The target is a DUF4296 domain-containing protein from Cytophagales: MKKTIFFFVFVIGVISCGDDKAPPYLLSEDEMVGVMVDIHMAEGMASSLPVSYDSSKKLYPLFESRVFEKHQVTDTTYTKSLEFYLRDTEKMKELYGRVIDSLNVKEKIGQEED

The starting design is a 63-residue minibinder: SEIEALFAYLRRKAAAKRASRETVIVLGGVEQIYRRFQRAGGSPELDRRVIAEARKVEKLIDQ

Structure prediction before any mutation:
């Protein structure tokens, strides 16, 4: 069980209490995980580059933009979907568990296959 | 900023303590959420919540 990591309990409290209905712009759970995985990968690659902090700072939005283009989503849609999912601690823990599992698989493939 | 310094400290601590990959990913996730909502305007309440979440991750690093 991967209970030890997800204490995102109520970061949502600062974003405000919304209604319960899924908004029409909401990314599905699968889409959300896919975008989150790719953002983590992109930011991990940027932070491993031998560049200054100022240069790294300029790269993050560019890398994120490429992820959003790949998934055919906007930054705003992703952010609002994130706000929605953050309101449900159990759901958010589930999504992050899937993200971690996917990142572990990708790391293993990259290390072993090449 | 104070929160950016907290994340730098926690990343150094996680490396020194050889925290699990899962813990490092979660730490990165808290920081990513902070940066994203800061770009949207932020708030003192967001800052307090982010600090609280980061301290929970610190407890995981210490285990």
């Amino acid at each position: 069980m991967k209970k030890t990591i997800f204490f995102f309990v109520f970061v949502i409290g600062v974003i405000s209490c919304g209604d319960d209905k899924a908004p029409p712009y909401l990314l599905s759970e699968d889409e959300m995980v896919g975008v989150m995985v790719d953002i983590h990968m992109a930011e991990g690659m940027a932070s491993s580059l031998p560049v200054s902090y100022d240069s790294s700072k300029k790269l993050y939005p560019l890398f994120e933009s490429r992820v959003f283009e790949k998934h055919q989503v906007t930054d705003t849609t992703y952010t609002k979907s994130l706000e929605f999912y953050l309101r449900d601690t159990e759901k958010m823990k589930e999504l992050y568990g899937r993200v971690i599992d996917s990142l572990n698989v990708k790391e293993k493939i990259g290390q072993e296959e090449d | 900023s104070e929160i950016e310094a907290l994340f730098a400290y926690l990343r150094r601590k996680a490396a020194a303590k050889r925290a699990s990959r899962e813990t490092v990913i979660v730490l990165g996730g808290v920081e990513q959420i902070y940066r994203r909502f800061q770009r949207a305007g932020g708030s003192p309440e967001l800052d307090r919540r982010v600090i609280a979440e980061a301290r929970k991750v610190e407890k995981l690093i210490d285990q």

The site is a helical surface of the target, which the binder meets with its second helix. Binder I33 and F37 rest on target L82 and L86, while binder E22 and I25 lie against target I100. Charge pairs flank this nonpolar patch: binder R35, R36 and R39 face the target's acidic E43, E64 and D75, and binder R21 reaches target E107.

All structures and binding effects here are computed, not measured. Each candidate adds one mutation to the incumbent, the best design so far, and is judged against it.

Were the binder to take on E22M, the predicted result would be weaker binding. Glutamate 22, in helix 2, leans on target I100, and with methionine there the binder has no reliable placement. A nonpolar neighbor evidently does not guarantee that a nonpolar replacement will fit, so E22 stays.

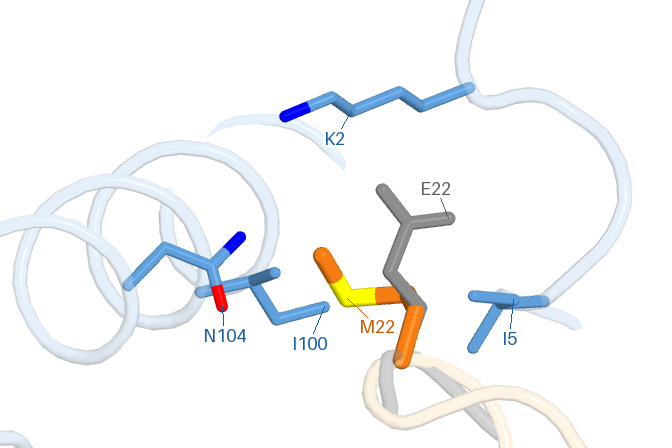
E22M laid onto the incumbent's pose near target I100 and N104, with the old side chain gray, the new one orange and target residues blue. Throughout, dashed lines are the polar contacts of just the one model drawn; the text counts only contacts that most of the models share.

Variant R21P is predicted to roughly preserve affinity. The helix 2 arginine makes a hydrogen bond to target N104 and a salt bridge to E107, whereas proline keeps no lasting contact. Those polar links appear to contribute little, but with no gain the incumbent stands.

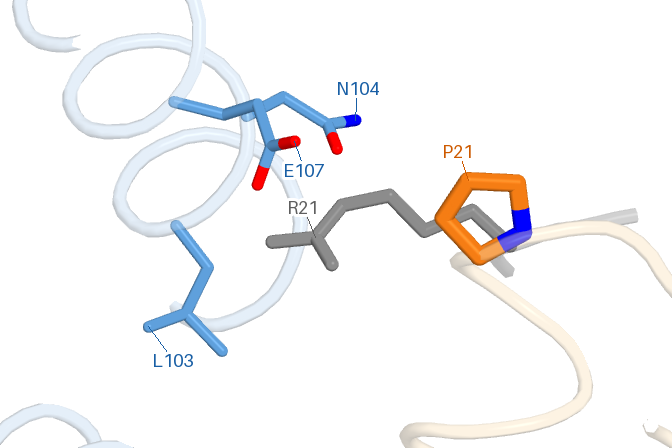
R21P beside target L103, N104 and E107.

Bearing the I33L substitution, the binder is expected to bind more strongly. Leucine keeps isoleucine's contacts with target L82 and L86 and adds E83. The pose shifts, bringing binder I25, V26 and V30 onto target Y96, M92 and L86 respectively, while binder R21 loses its polar links and F37 leaves target L82. Moving the side chain's branch one carbon outward may let helix 2 settle more fully on the nonpolar surface. I33L is carried forward.

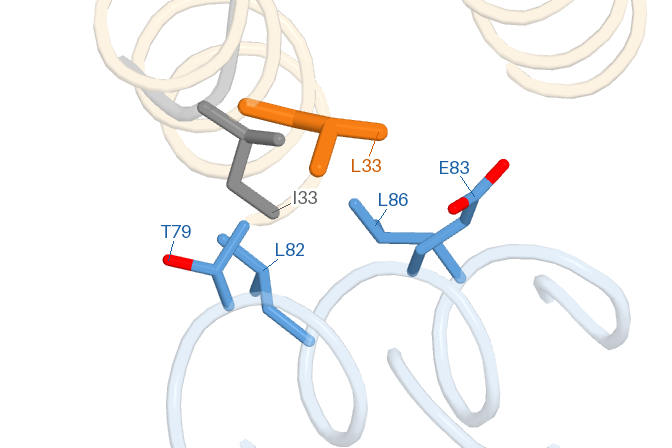
I33L among target T79, L82, E83 and L86, with the old binder laid onto the new pose.

Were the new incumbent to take on L33R, the result would be a large loss of predicted binding. Arginine touches target L82 and M92 but gives up E83 and L86, and a shift in pose undoes the contacts that binder I25, V26 and V30 have just gained. A charged group is probably costly to bury here. Leucine stays.

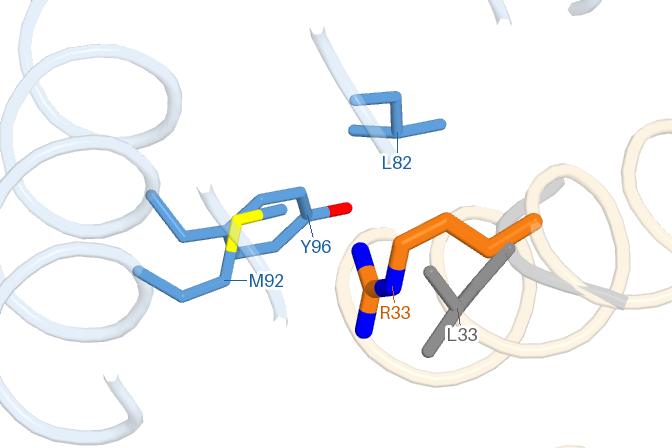
L33R near target L82, M92 and Y96, with the old binder laid onto the new pose.

Variant Q32R is computed to lower affinity sharply. In the incumbent, this helix 2 glutamine sits against target L82; with arginine, no dependable complex emerges. The longer, charged side chain may be hard to accommodate so near binder R35 and R36, and it is not kept.

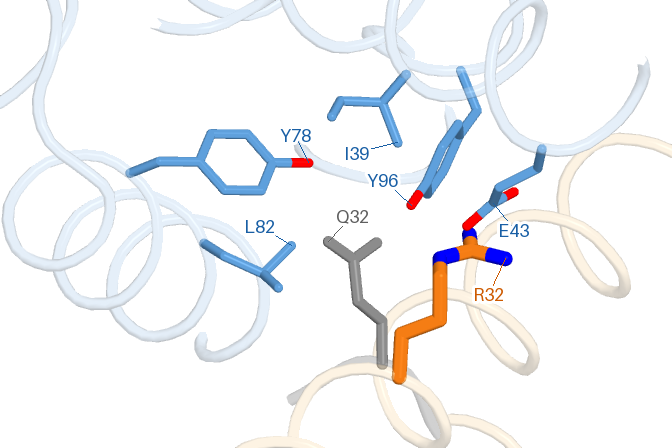
Q32R laid onto the incumbent's pose near target I39, E43, Y78 and L82.

Bearing V30I, the binder is predicted to bind far less strongly. Valine 30 of helix 2 touches target L86, and adding a single methylene leaves the docking uncertain. Both residues are nonpolar, so the likely cause is a lack of room. Valine is retained.

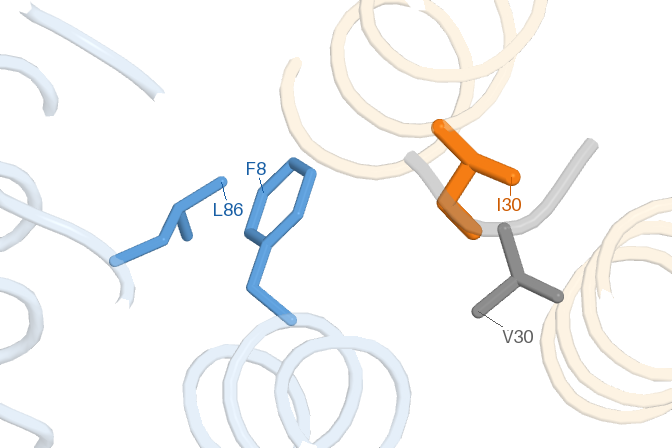
V30I with target F8 and L86.

Were the binder to take on R49A, modelled binding would fall steeply. Arginine 49 reaches from helix 3 to form a salt bridge with target E83. Alanine cannot do so, and the candidate finds no convincing pose. This charge pair may help fix the binder's orientation, and R49 remains.

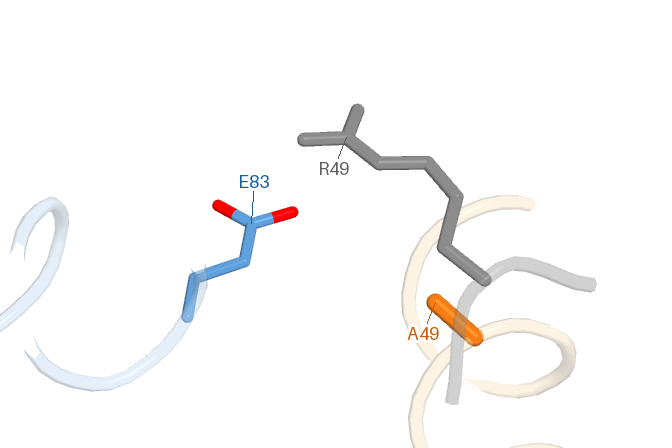
R49A opposite target E83.

Variant L33Y is predicted to be strongly affinity-lowering. Leucine fits against target L82, E83 and L86, but the tyrosine candidate cannot be placed with confidence. A broad, rigid ring with a polar tip plausibly suits that space poorly. The incumbent holds.

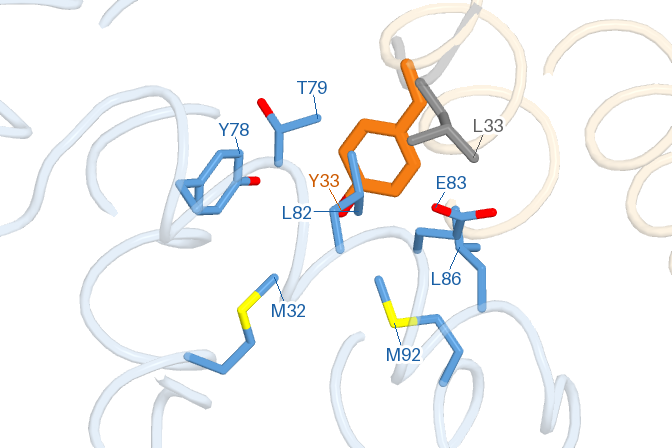
L33Y laid onto the incumbent's pose among target T79, L82, E83 and L86.

With the L33H substitution, the binder is expected to bind less strongly. Histidine keeps target L82 and forms a hydrogen bond to Y96, but loses E83 and L86. As with arginine, the pose moves and binder I25, V26 and V30 come off target Y96, M92 and L86. New polar contacts, including a restored bond from binder R21 to target N104, apparently do not repay the lost packing, so L33 stays.

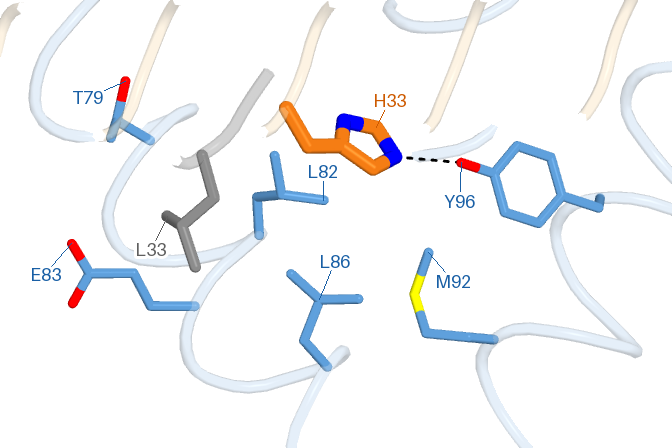
L33H near target L82, E83, L86 and Y96.

Were the binder to adopt E22L, the computed result would be much weaker binding. In the incumbent's pose, E22 lies against target K93; leucine leaves the complex poorly defined. Together with E22M, this suggests that the position prefers a polar or acidic residue, perhaps because of the nearby lysine, although no salt bridge is modelled. Glutamate is kept.

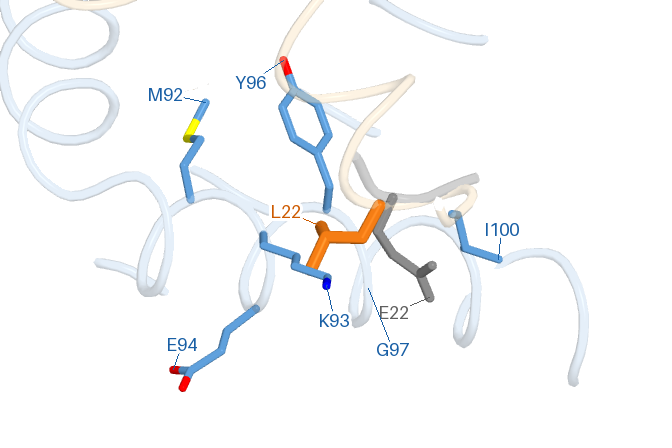
E22L laid onto the incumbent's pose near target K93, Y96, G97 and I100.

Variant E53L is predicted to enhance affinity. Glutamate 53, in helix 3, rests on target L86 and R87 and makes a hydrogen bond to the backbone of R87. Leucine gives up that bond but touches both residues, while binder L60 moves from target T89 to K93. Covering L86 with a hydrocarbon likely costs less than stripping water from a carboxylate in the same place. E53L joins I33L in the incumbent.

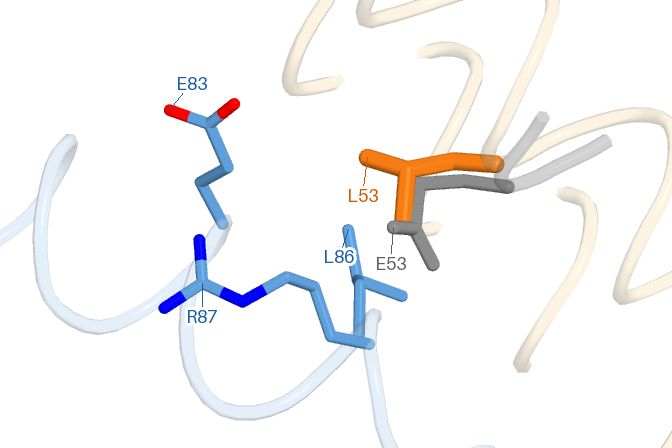
E53L against target E83, L86 and R87.

Bearing I25L, the binder is modelled as binding more strongly. Either side chain at this helix 2 position contacts target Y96 and I100, so the visible change lies with its neighbors: binder E22 now also reaches target G97 and I100, and binder V26 reaches T89. Leucine's shape may let this end of the helix sit closer. The mutation is carried forward.

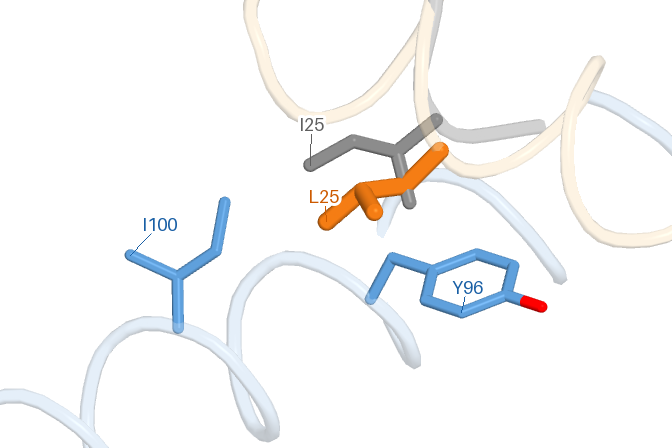
I25L against target Y96 and I100.

Were this incumbent to take on K56M, predicted binding would drop greatly. Lysine 56 of helix 3 lies along target R87, whereas methionine meets K93 and Y96 in a different binding pose. Those contacts thus reflect a rearranged complex, and they do not explain why the lysine matters so much. K56 is retained.

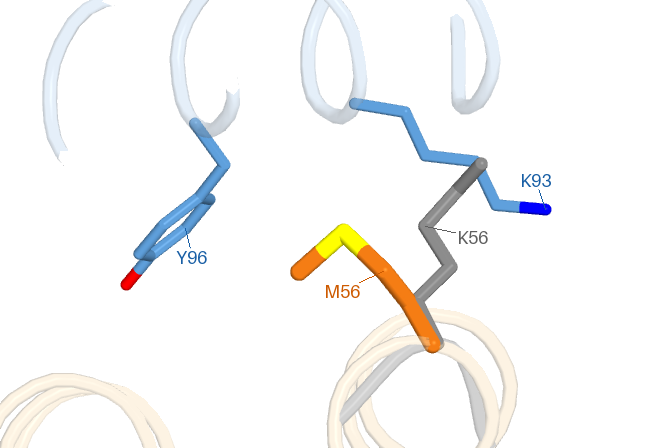
K56M near target K93 and Y96, with the old binder laid onto the new pose.

Variant L33Y, now in a binder carrying L25 and L53, is computed to lower affinity. This time tyrosine has a defined position, touching target T79, L82 and E83 and forming a hydrogen bond to E83. Like arginine and histidine, however, it loses target L86, which suggests that this nonpolar contact is worth more than an added polar one. The incumbent keeps leucine.

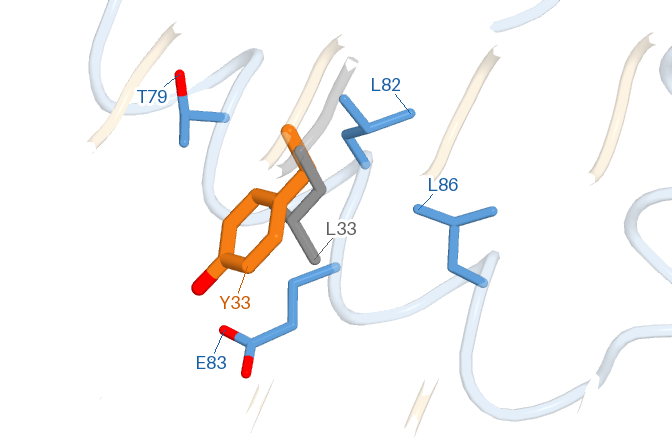
L33Y beside target T79, L82, E83 and L86.

Bearing R36D, the binder is expected to hold the target less tightly. Arginine 36 of helix 2 forms salt bridges with target E64 and D75 and lies against the rings of F68 and Y78. Aspartate trades these for a hydrogen bond and contact with T79, and puts a negative charge near E64, where repulsion is likely. Binder R35 also loses its salt bridge to target E43. Although binder Q32 gains a hydrogen bond to E64, the mutation is set aside.

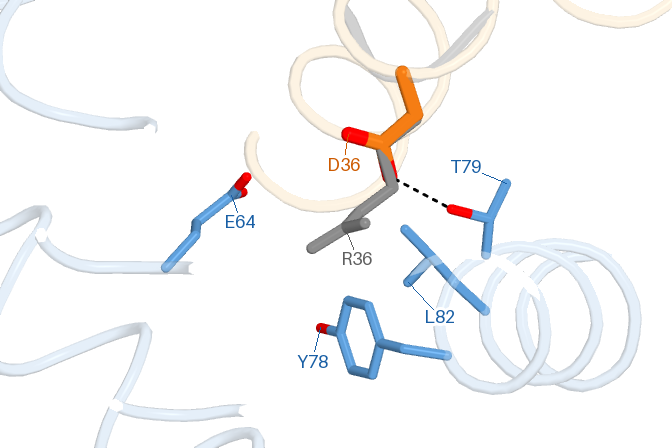
R36D near target E64, Y78 and T79, with the old binder laid onto the new pose.

Were the binder to take on G29M, the predicted result would be a large loss of binding. Glycine 29, in helix 2, only grazes target L82, L86 and Y96. Methionine presses on these and on M92, but binder V26 loses target T89 and Y96, and binder E22 loses G97. What looks like a cavity to fill may be the clearance that lets the helix lie close. Glycine stays.

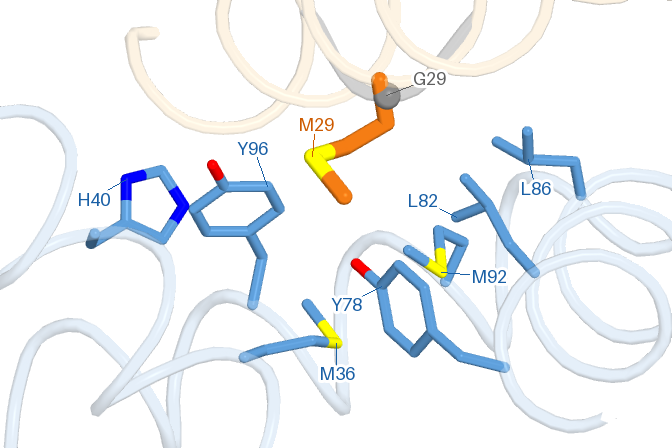
G29M among target L82, L86, M92 and Y96.

Variant G29N is modelled as strongly affinity-lowering. Asparagine reaches the same target residues as methionine and adds a hydrogen bond to Y96. Again binder V26 loses target T89 and Y96, and binder Q32 loses its hydrogen bond to Y78. That polar and nonpolar replacements both fare badly points to size as the problem, and G29 is kept.

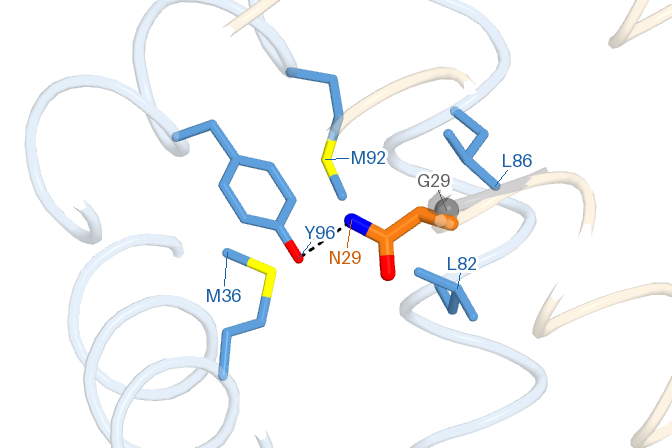
G29N among target L82, L86, M92 and Y96.

Bearing the R36V substitution, the binder is predicted to bind less strongly. Valine touches only target T79, forfeiting arginine's salt bridges and aromatic contacts, while binder Q32 and F37 lose packing against target Y78 and T79 respectively. Since a neutral residue also does worse, avoiding repulsion seems insufficient: arginine's reach and positive charge probably both help. R36 remains.

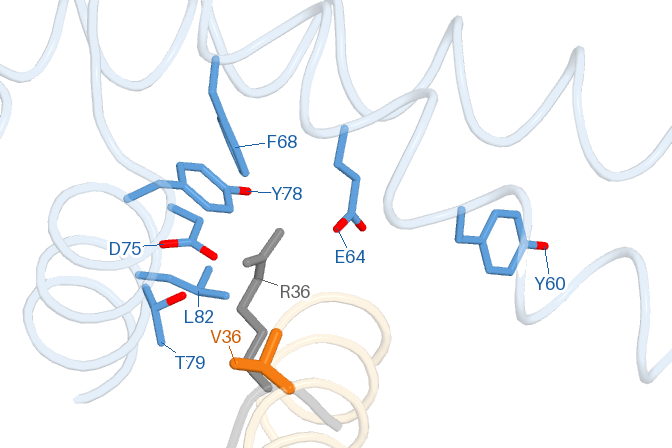
R36V near target E64, F68, D75, Y78 and T79.

The best design combines I25L, I33L and E53L and is predicted to bind far better than the start, with a confidently modelled interface: SEIEALFAYLRRKAAAKRASRETVLVLGGVEQLYRRFQRAGGSPELDRRVIALARKVEKLIDQ

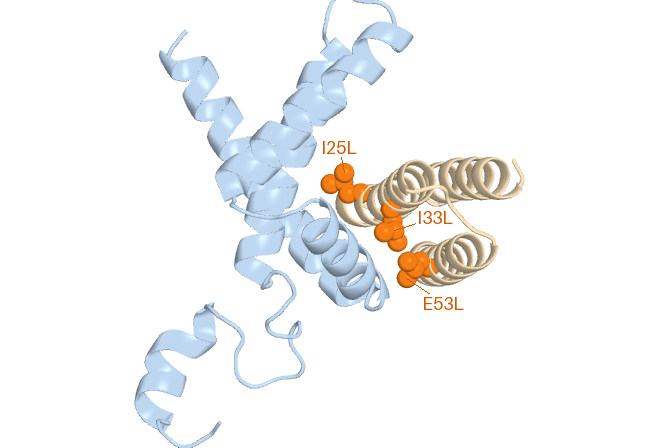
The final complex, with the target pale blue, the binder pale orange and the side chains changed by I25L, I33L and E53L as orange spheres.

Against this target, the predictions favor a close nonpolar fit bordered by matching charges. Leucines at binder positions 33 and 53 cover the target's L82 and L86 patch, and leucine at 25 lies on target Y96 and I100. Between them, the binder does best with glycine at 29 and the compact valine at 30. At the edges, the predictions favor arginine at 36 for target E64 and D75 and arginine at 49 for target E83, along with binder E22, Q32 and K56; position 21 appears more forgiving. They disfavor extra bulk at 29 or 30, charged or aromatic residues at 33, arginine at 32, short side chains at 36 or 49, and nonpolar replacements at 22 or 56. A new contact is best judged together with what it costs the rest of the interface.